User: The target is a DNA-binding protein from Comamonadaceae.

Target sequence: MSDSSNMAQESPEARFLQELTTGEPKVQCCQGCGKCFYFPRIQCPHCRSHDYQWVPMNRGGTVYSYSTLFGAQGSEPYNVVLVDMDDGFRLMSTCPGETMDMGWIGARVQARVDFDAQPPRLVVGKAA

Starting nanobody: EVQLVESGGGLVQAGGSLRLSCVASGITISNNLMAWYRQPPGNERDWVATIGRRSANYADSVKGRFTVSRDNAKNTLYLQMNSLEPEDTATYYCWDQYEDIWGQGTLVTVSS

Computed backbone of the complex, before any changes:
């Protein structure tokens, strides 16, 4: 008895997550208007074209804002960071292990894959 | 200066084995996300294998034949390539995510 339909026809979100398992994040770049976009979707939010390619993410970006969140008792504080990525979209992420302050606004950062997270996730850190 | 240098490439008959090395200097690579890529002549760069702190992942075309590992004492990343096929012919590059740096590559040629 054959299995149910093949799950290889994955949503844009599933494709994005699959690419993270290689350690090199990718984003969609519209072939109709040339703009890259994020959050994964089937249609360009700028020109509504369905014609796009997956391309390596330009991992450089600039911190727009941050918030430090103090968790429940016994947990470490963490941050939420909004980053204006060089490809022209805004990324909401985190900068693990950093204590952020006002000096981070405008700082250059690099998106990186946290490969050992389950599932792998995109984080940011200071640019080299 | 941060640098990655690959070595161990060469000519090998189909069915043979090679071990590639990627020696890092100017950075410590323990626990870094690192990867091997390859570029067949005249073609796009293809992902081969990635190693993180505790796990590794492989392209389907090499799974079961290639093994990525590292030796922290020697600051070196390895790719053990077994059961080589002509389709494995390529220049192999190592990549470090944190510095976003590539080595210069080492050529592997697999003859039939």
């Amino acid at each position: 008895m054959s299995d149910s339909s093949n799950m290889a026809q994955e949503s844009p979100e599933a494709r994005f997550l699959q690419e993270l398992t290689t350690g090199e994040p990718k984003v969609q770049c519209c072939q109709g208007c040339g703009k890259c976009f994020y959050f994964p979707r089937i249609q360009c939010p700028h020109c509504r074209s369905h014609d796009y390619q997956w391309v390596p993410m330009n991992r450089g970006g600039t911190v727009y804002s941050y918030s430090t969140l103090f968790g429940a008792q016994g947990s470490e504080p963490y941050n939420v960071v909004l980053v204006d990525m060089d490809d022209g979209f805004r990324l909401m992420s985190t900068c693990p292990g950093e204590t952020m302050d006002m000096g981070w606004i405008g700082a250059r950062v690099q998106a990186r894959v946290d490969f050992d997270a389950q599932p792998p996730r995109l984080v940011v850190g200071k640019a080299a | 200066e941060v640098q990655l240098v690959e070595s161990g490439g060469g000519l090998v008959q189909a069915g043979g084995s090679l071990r590639l090395s990627c020696v890092a200097s100017g950075i410590t690579i323990s626990n870094n996300l690192m990867a091997w890529y390859r570029q067949p002549p005249g073609n796009e760069r293809d992902w081969v294998a990635t190693i993180g702190r505790r796990s590794a992942n492989y392209a389907d075309s090499v799974k079961g034949r290639f093994t990525v590992s590292r030796d922290n004492a020697k600051n070196t990343l390895y790719l053990q390539m077994n059961s080589l096929e002509p389709e494995d012919t390529a220049t192999y590059y190592c990549w470090d995510q944190y510095e976003d740096i590539w080595g210069q590559g080492t050529l592997v040629t697999v003859s039939s």

All structures and binding effects here are computed predictions, not measurements.

Numbering sequentially along each chain, what do the nanobody mutations I51->M and D100->W do?

Advisor: I51 in CDR2 grazes target F115, while D100 in CDR3 forms a salt bridge with target R59. Predicted binding is much weaker than for the start, our initial reference, with no reliable pose. Losing the charge pair may contribute, but neither mutation is isolated.

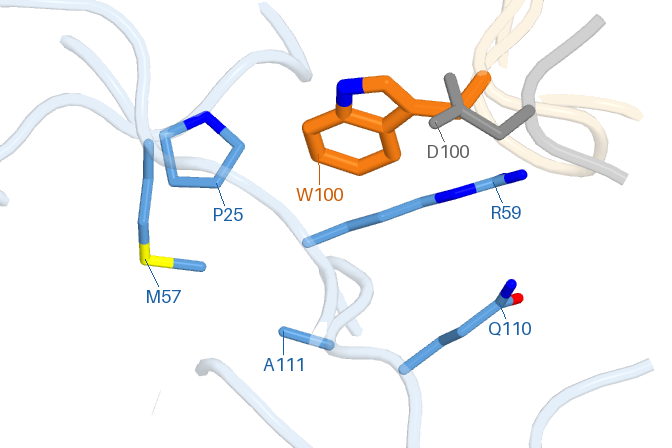
D100->W near target R59 and Q110, with the old side chain gray, the new one orange and target residues blue. These views use one predicted model apiece and draw its polar contacts as dashes; the text goes by what most predictions agree on, which may be fewer bonds.

User: What about G52->W in CDR2?

Advisor: G52 lightly touches target F115 and D116. The mutation is expected to hurt badly, leaving the binder's placement uncertain. There is probably no room for an indole.

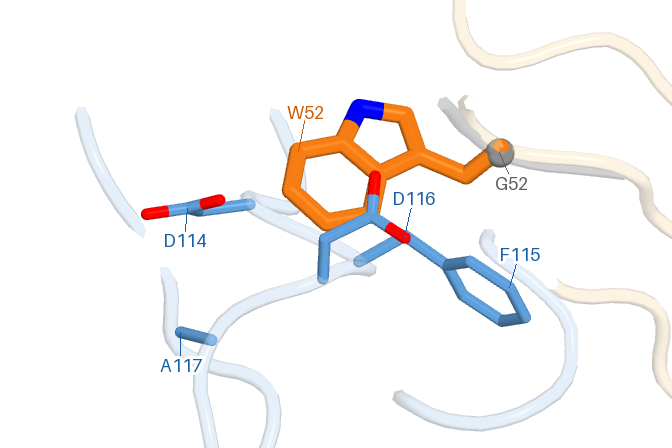
G52->W overlaid on the reference pose, near target F115 and D116.

User: And Q97->Y with Y98->Q?

Advisor: Both CDR3 residues rest against target R112, and Q97 hydrogen-bonds to the target's V113 backbone. Predicted binding is weaker, with no dependable pose. Losing that bond is one possible cause.

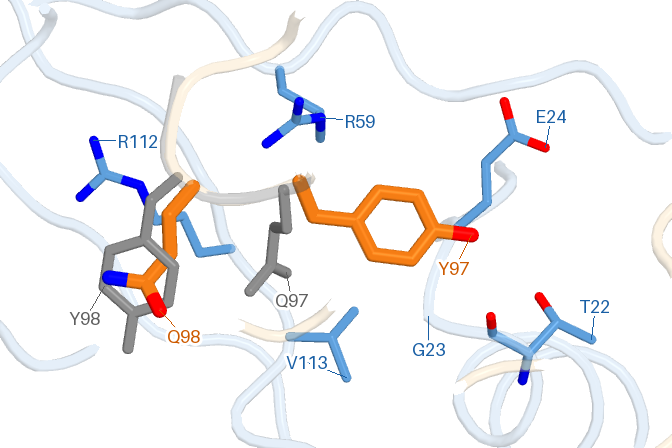
Q97->Y and Y98->Q on the reference pose, near target R112 and V113.

User: What does R54->A do?

Advisor: R54 in CDR2 hydrogen-bonds through its backbone to target D116. Predicted binding is essentially unchanged, so the reference stays. Alanine keeps the bond, suggesting that the long, charged side chain adds little.

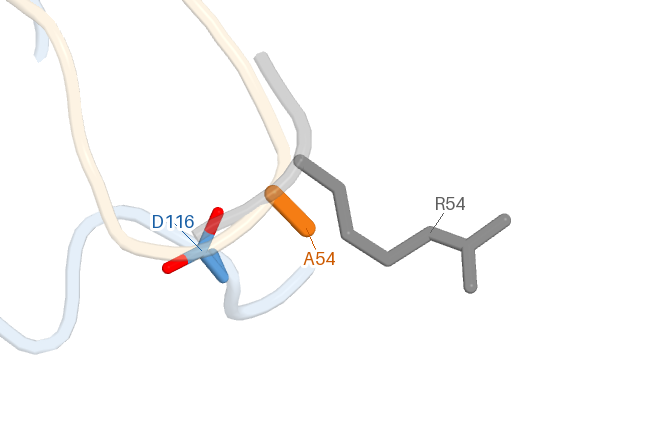
R54->A beside target D116.

User: How about L33->H in CDR1?

Advisor: L33 lies against target G23, V113 and F115. The modelled interface improves, and this variant becomes the reference. H33 contacts target D114 and F115 and hydrogen-bonds to the F115 backbone, so a ring that both packs and bonds seems to suit this spot.

Elsewhere, binder Y37 moves its hydrogen bond from target E24 to the T22 backbone, while binder W47 and T50 lose theirs to T22.

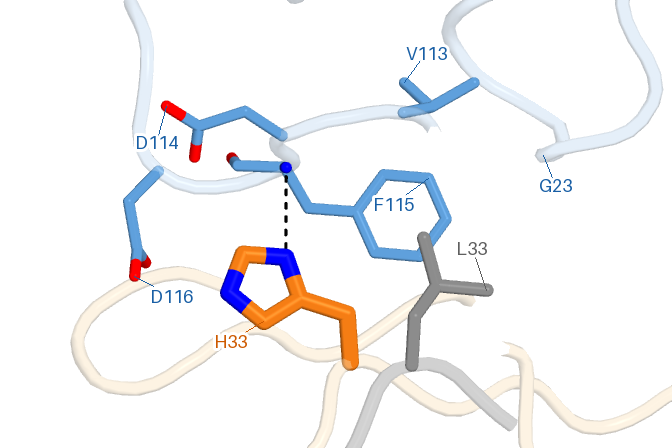
L33->H among target G23, V113, D114 and F115.

User: What happens with G52->K?

Advisor: Glycine still brushes target F115 and D116. With lysine, predicted binding is far weaker and no clear pose emerges. Crowding probably outweighs any attraction to the acidic D116.

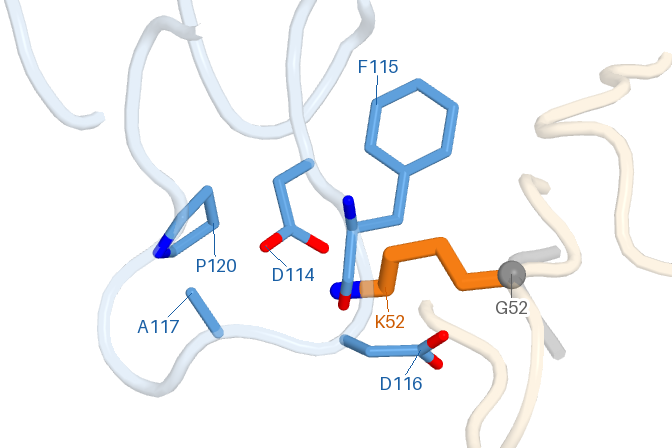
G52->K on the reference pose, near target F115 and D116.

User: And S55->H with N57->W?

Advisor: In CDR2, the S55 backbone bonds to target D116, and N57 touches target T21. The modelled interface deteriorates sharply, losing any trustworthy pose. The rings may be too bulky, though either could be responsible.

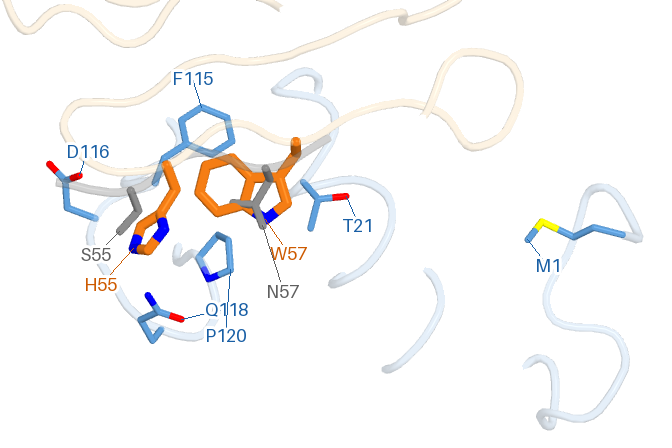
S55->H and N57->W near target T21, F115 and D116.

User: What about R54->K?

Advisor: R54 now leans on target D116 as well as bonding to it. The mutation is expected to make little difference and is not carried forward. Lysine preserves both contacts, again suggesting that the backbone matters most here.

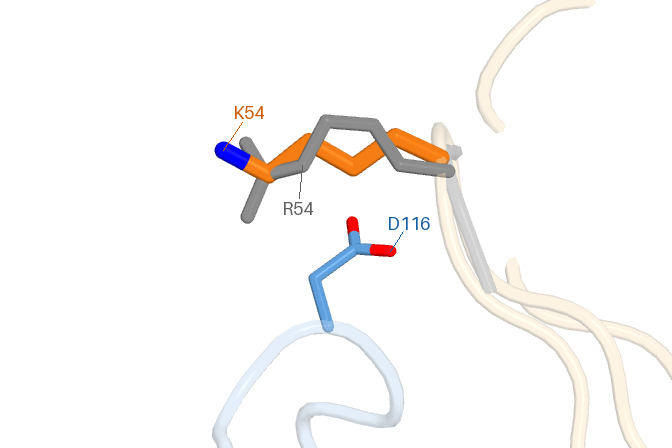
R54->K beside target D116.

User: How does N57->D fare?

Advisor: N57 sits against target T21. Predicted binding is much weaker, without a settled pose. Aspartate is similar in size, so the likely problem is its negative charge or the loss of the amide's hydrogen-bond donor.

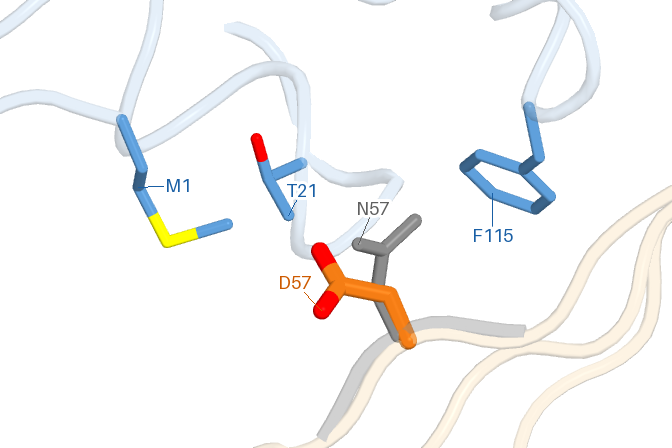
N57->D on the reference pose, near target T21 and F115.

User: And W95->S with Q97->A in CDR3?

Advisor: W95 contacts target G23 and R59. Q97 touches target R112 and V113, hydrogen-bonding to R59 and the V113 backbone. The pair is expected to hurt greatly, and placement becomes unreliable. These short side chains probably sacrifice both packing and bonding, in unknown proportions.

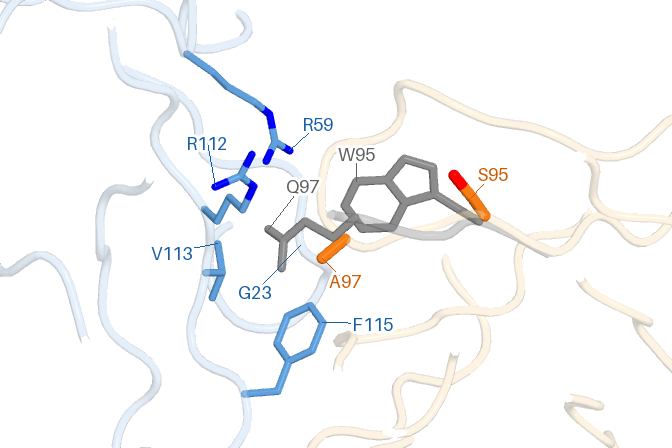
W95->S and Q97->A on the reference pose, near target G23, R59 and V113.

User: What do I51->V and E99->H do together?

Advisor: I51 grazes target F115, and E99 in CDR3 has no consistent target contact. Predicted binding is stronger, so both mutations enter the reference. V51 still only grazes F115, but H99 and binder Y98 now meet target A128, and binder S55 bonds to the F115 backbone. These additions may explain the gain, though neither mutation can take sole credit.

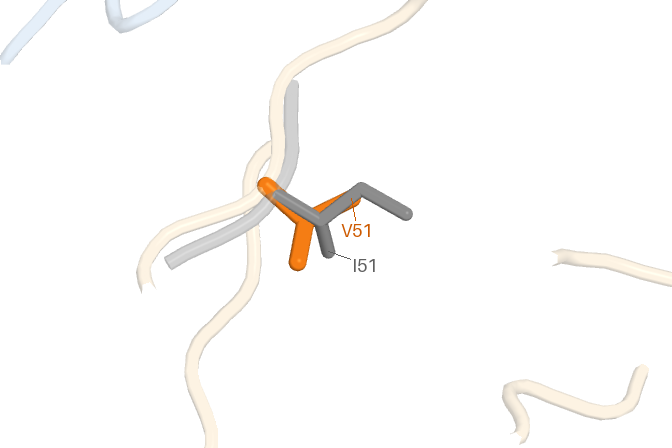
I51->V, with no target residue close enough to draw.

User: What about T50->N in CDR2?

Advisor: T50 hydrogen-bonds to the target's T21 backbone and nestles against T22 and F115. The modelled interface deteriorates. Asparagine keeps the bond and the F115 contact but loses T22, while binder N57 loses its packing against T21. Threonine's compact, branched shape probably fits more closely.

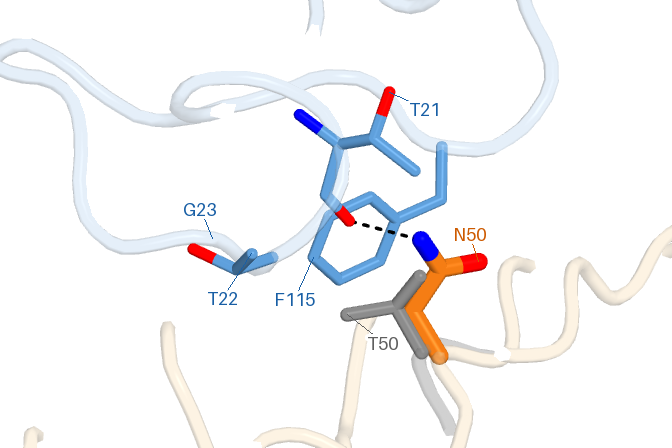
T50->N among target T21, T22 and F115.

User: And Q97->F?

Advisor: Q97 bonds to target R59 and the V113 backbone while touching R112. Predicted binding is far weaker, with no convincing pose. A phenyl ring cannot make those hydrogen bonds, which likely explains the drop.

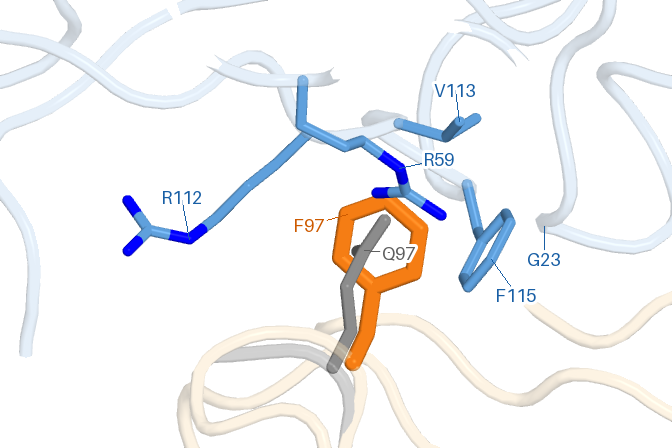
Q97->F on the reference pose, near target R59, R112 and V113.

User: What does M34->I in CDR1 do?

Advisor: M34 has only marginal contact with target F115. The mutation is expected to hurt severely, leaving the pose unresolved. The contacts do not explain this; a branched side chain might disturb the nanobody's own core.

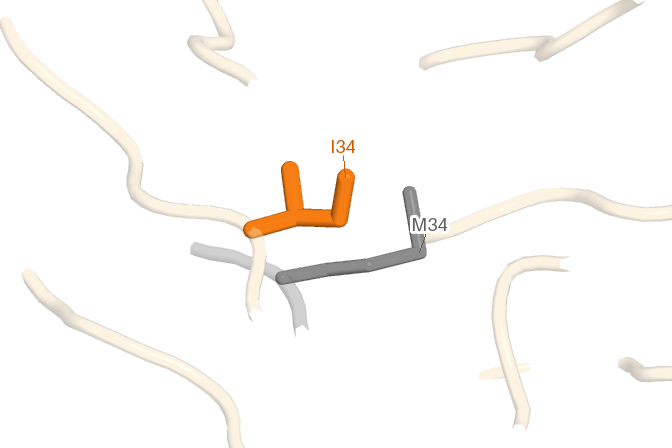
M34->I, with no target residue within drawing range.

User: How about Y98->F?

Advisor: Y98 rests against target R112 and A128. This mutation is expected to help, and it joins the reference. F98 keeps both contacts, although binder S55 loses side-chain bonds to target F115 and D116, and binder W95 loosens from target G23. The contacts offer no clear explanation, but a ring without a hydroxyl may be easier to bury.

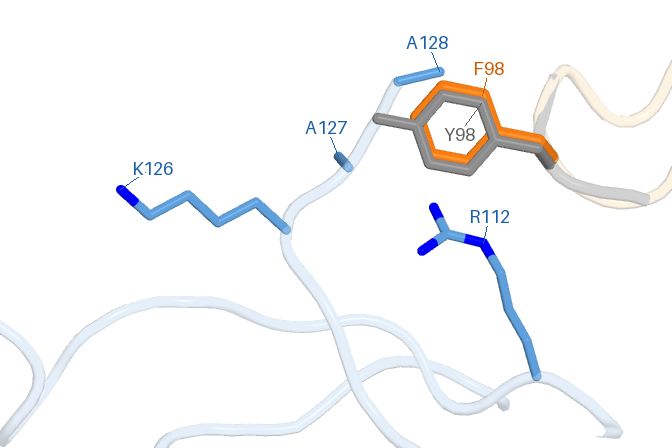
Y98->F near target R112, K126 and A128.

User: And G52->Y with R54->K?

Advisor: G52 skims target F115 and D116, while R54 touches D116 and bonds to it through the backbone. The modelled interface deteriorates greatly, with no credible pose. Since R54->K alone is neutral in an earlier reference, tyrosine's bulk is the likelier cause.

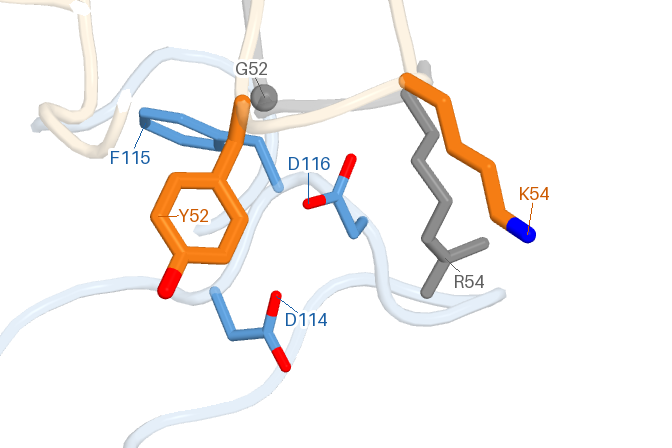
G52->Y and R54->K on the reference pose, near target F115 and D116.

User: What happens with W95->Y?

Advisor: W95 now makes only glancing contact with target G23 and R59. Predicted binding is much weaker, and placement is uncertain. Such light contacts hardly account for that; the larger indole may support the shape of CDR3.

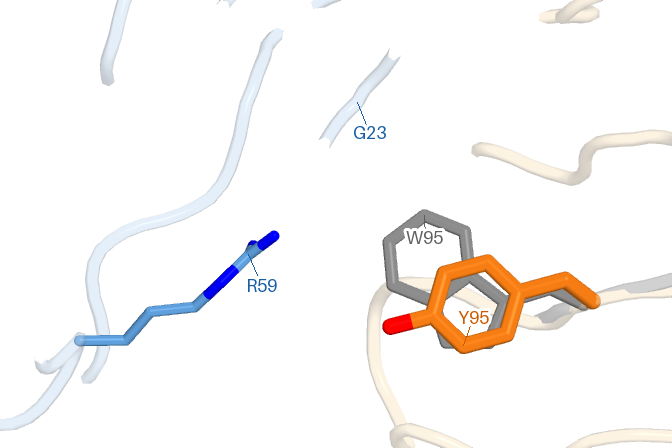
W95->Y on the reference pose, near target G23 and R59.

User: And H33->K with N57->F?

Advisor: H33 lies along target D114, F115 and D116, bonding to the F115 backbone, and N57 touches target T21. Together the mutations are expected to hurt badly, giving no reliable pose. Flexible lysine may fit less well than histidine's ring, or phenylalanine may crowd T21.

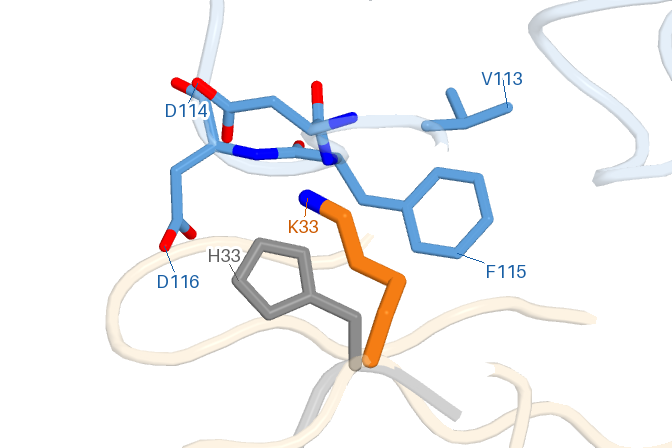
H33->K on the reference pose, near target D114, F115 and D116.

User: Which design is best overall?

Advisor: It carries L33->H, I51->V, Y98->F and E99->H. Its predicted binding is much stronger than the start's, and its interface is modelled with confidence.

Final sequence: EVQLVESGGGLVQAGGSLRLSCVASGITISNNHMAWYRQPPGNERDWVATVGRRSANYADSVKGRFTVSRDNAKNTLYLQMNSLEPEDTATYYCWDQFHDIWGQGTLVTVSS

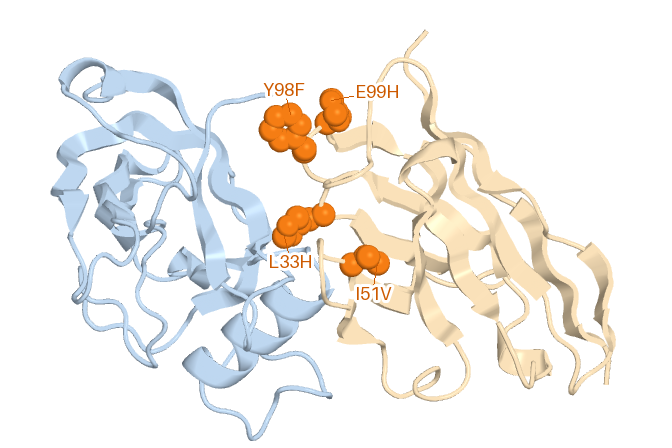
The final complex, with the target pale blue, the binder pale orange and side chains that differ from the start as orange spheres.

User: What does this target want from a binder?

Advisor: The predictions favor side chains that pack closely while hydrogen-bonding to the target's backbone: histidine at binder position 33 for target F115, threonine at 50 for target T21, and glutamine at 97 for target V113, with a further bond to R59. At binder position 98, they prefer phenylalanine to tyrosine against target R112 and A128.

The binder's framework contributes too: Y37 and W47 cover target T21, T22 and E24, and binder R45 forms a salt bridge with E24. Binder residues 53 to 55 hold target D116 through their backbone, and position 54 accepts alanine or lysine.

The predictions also favor retaining the binder's M34 and W95 despite their light contacts. They argue against large side chains at 52, aspartate at 57, asparagine at 50 and phenylalanine at 97. Rings at 55 or 57 and tryptophan at 100 also look risky, though that evidence comes only from paired mutations.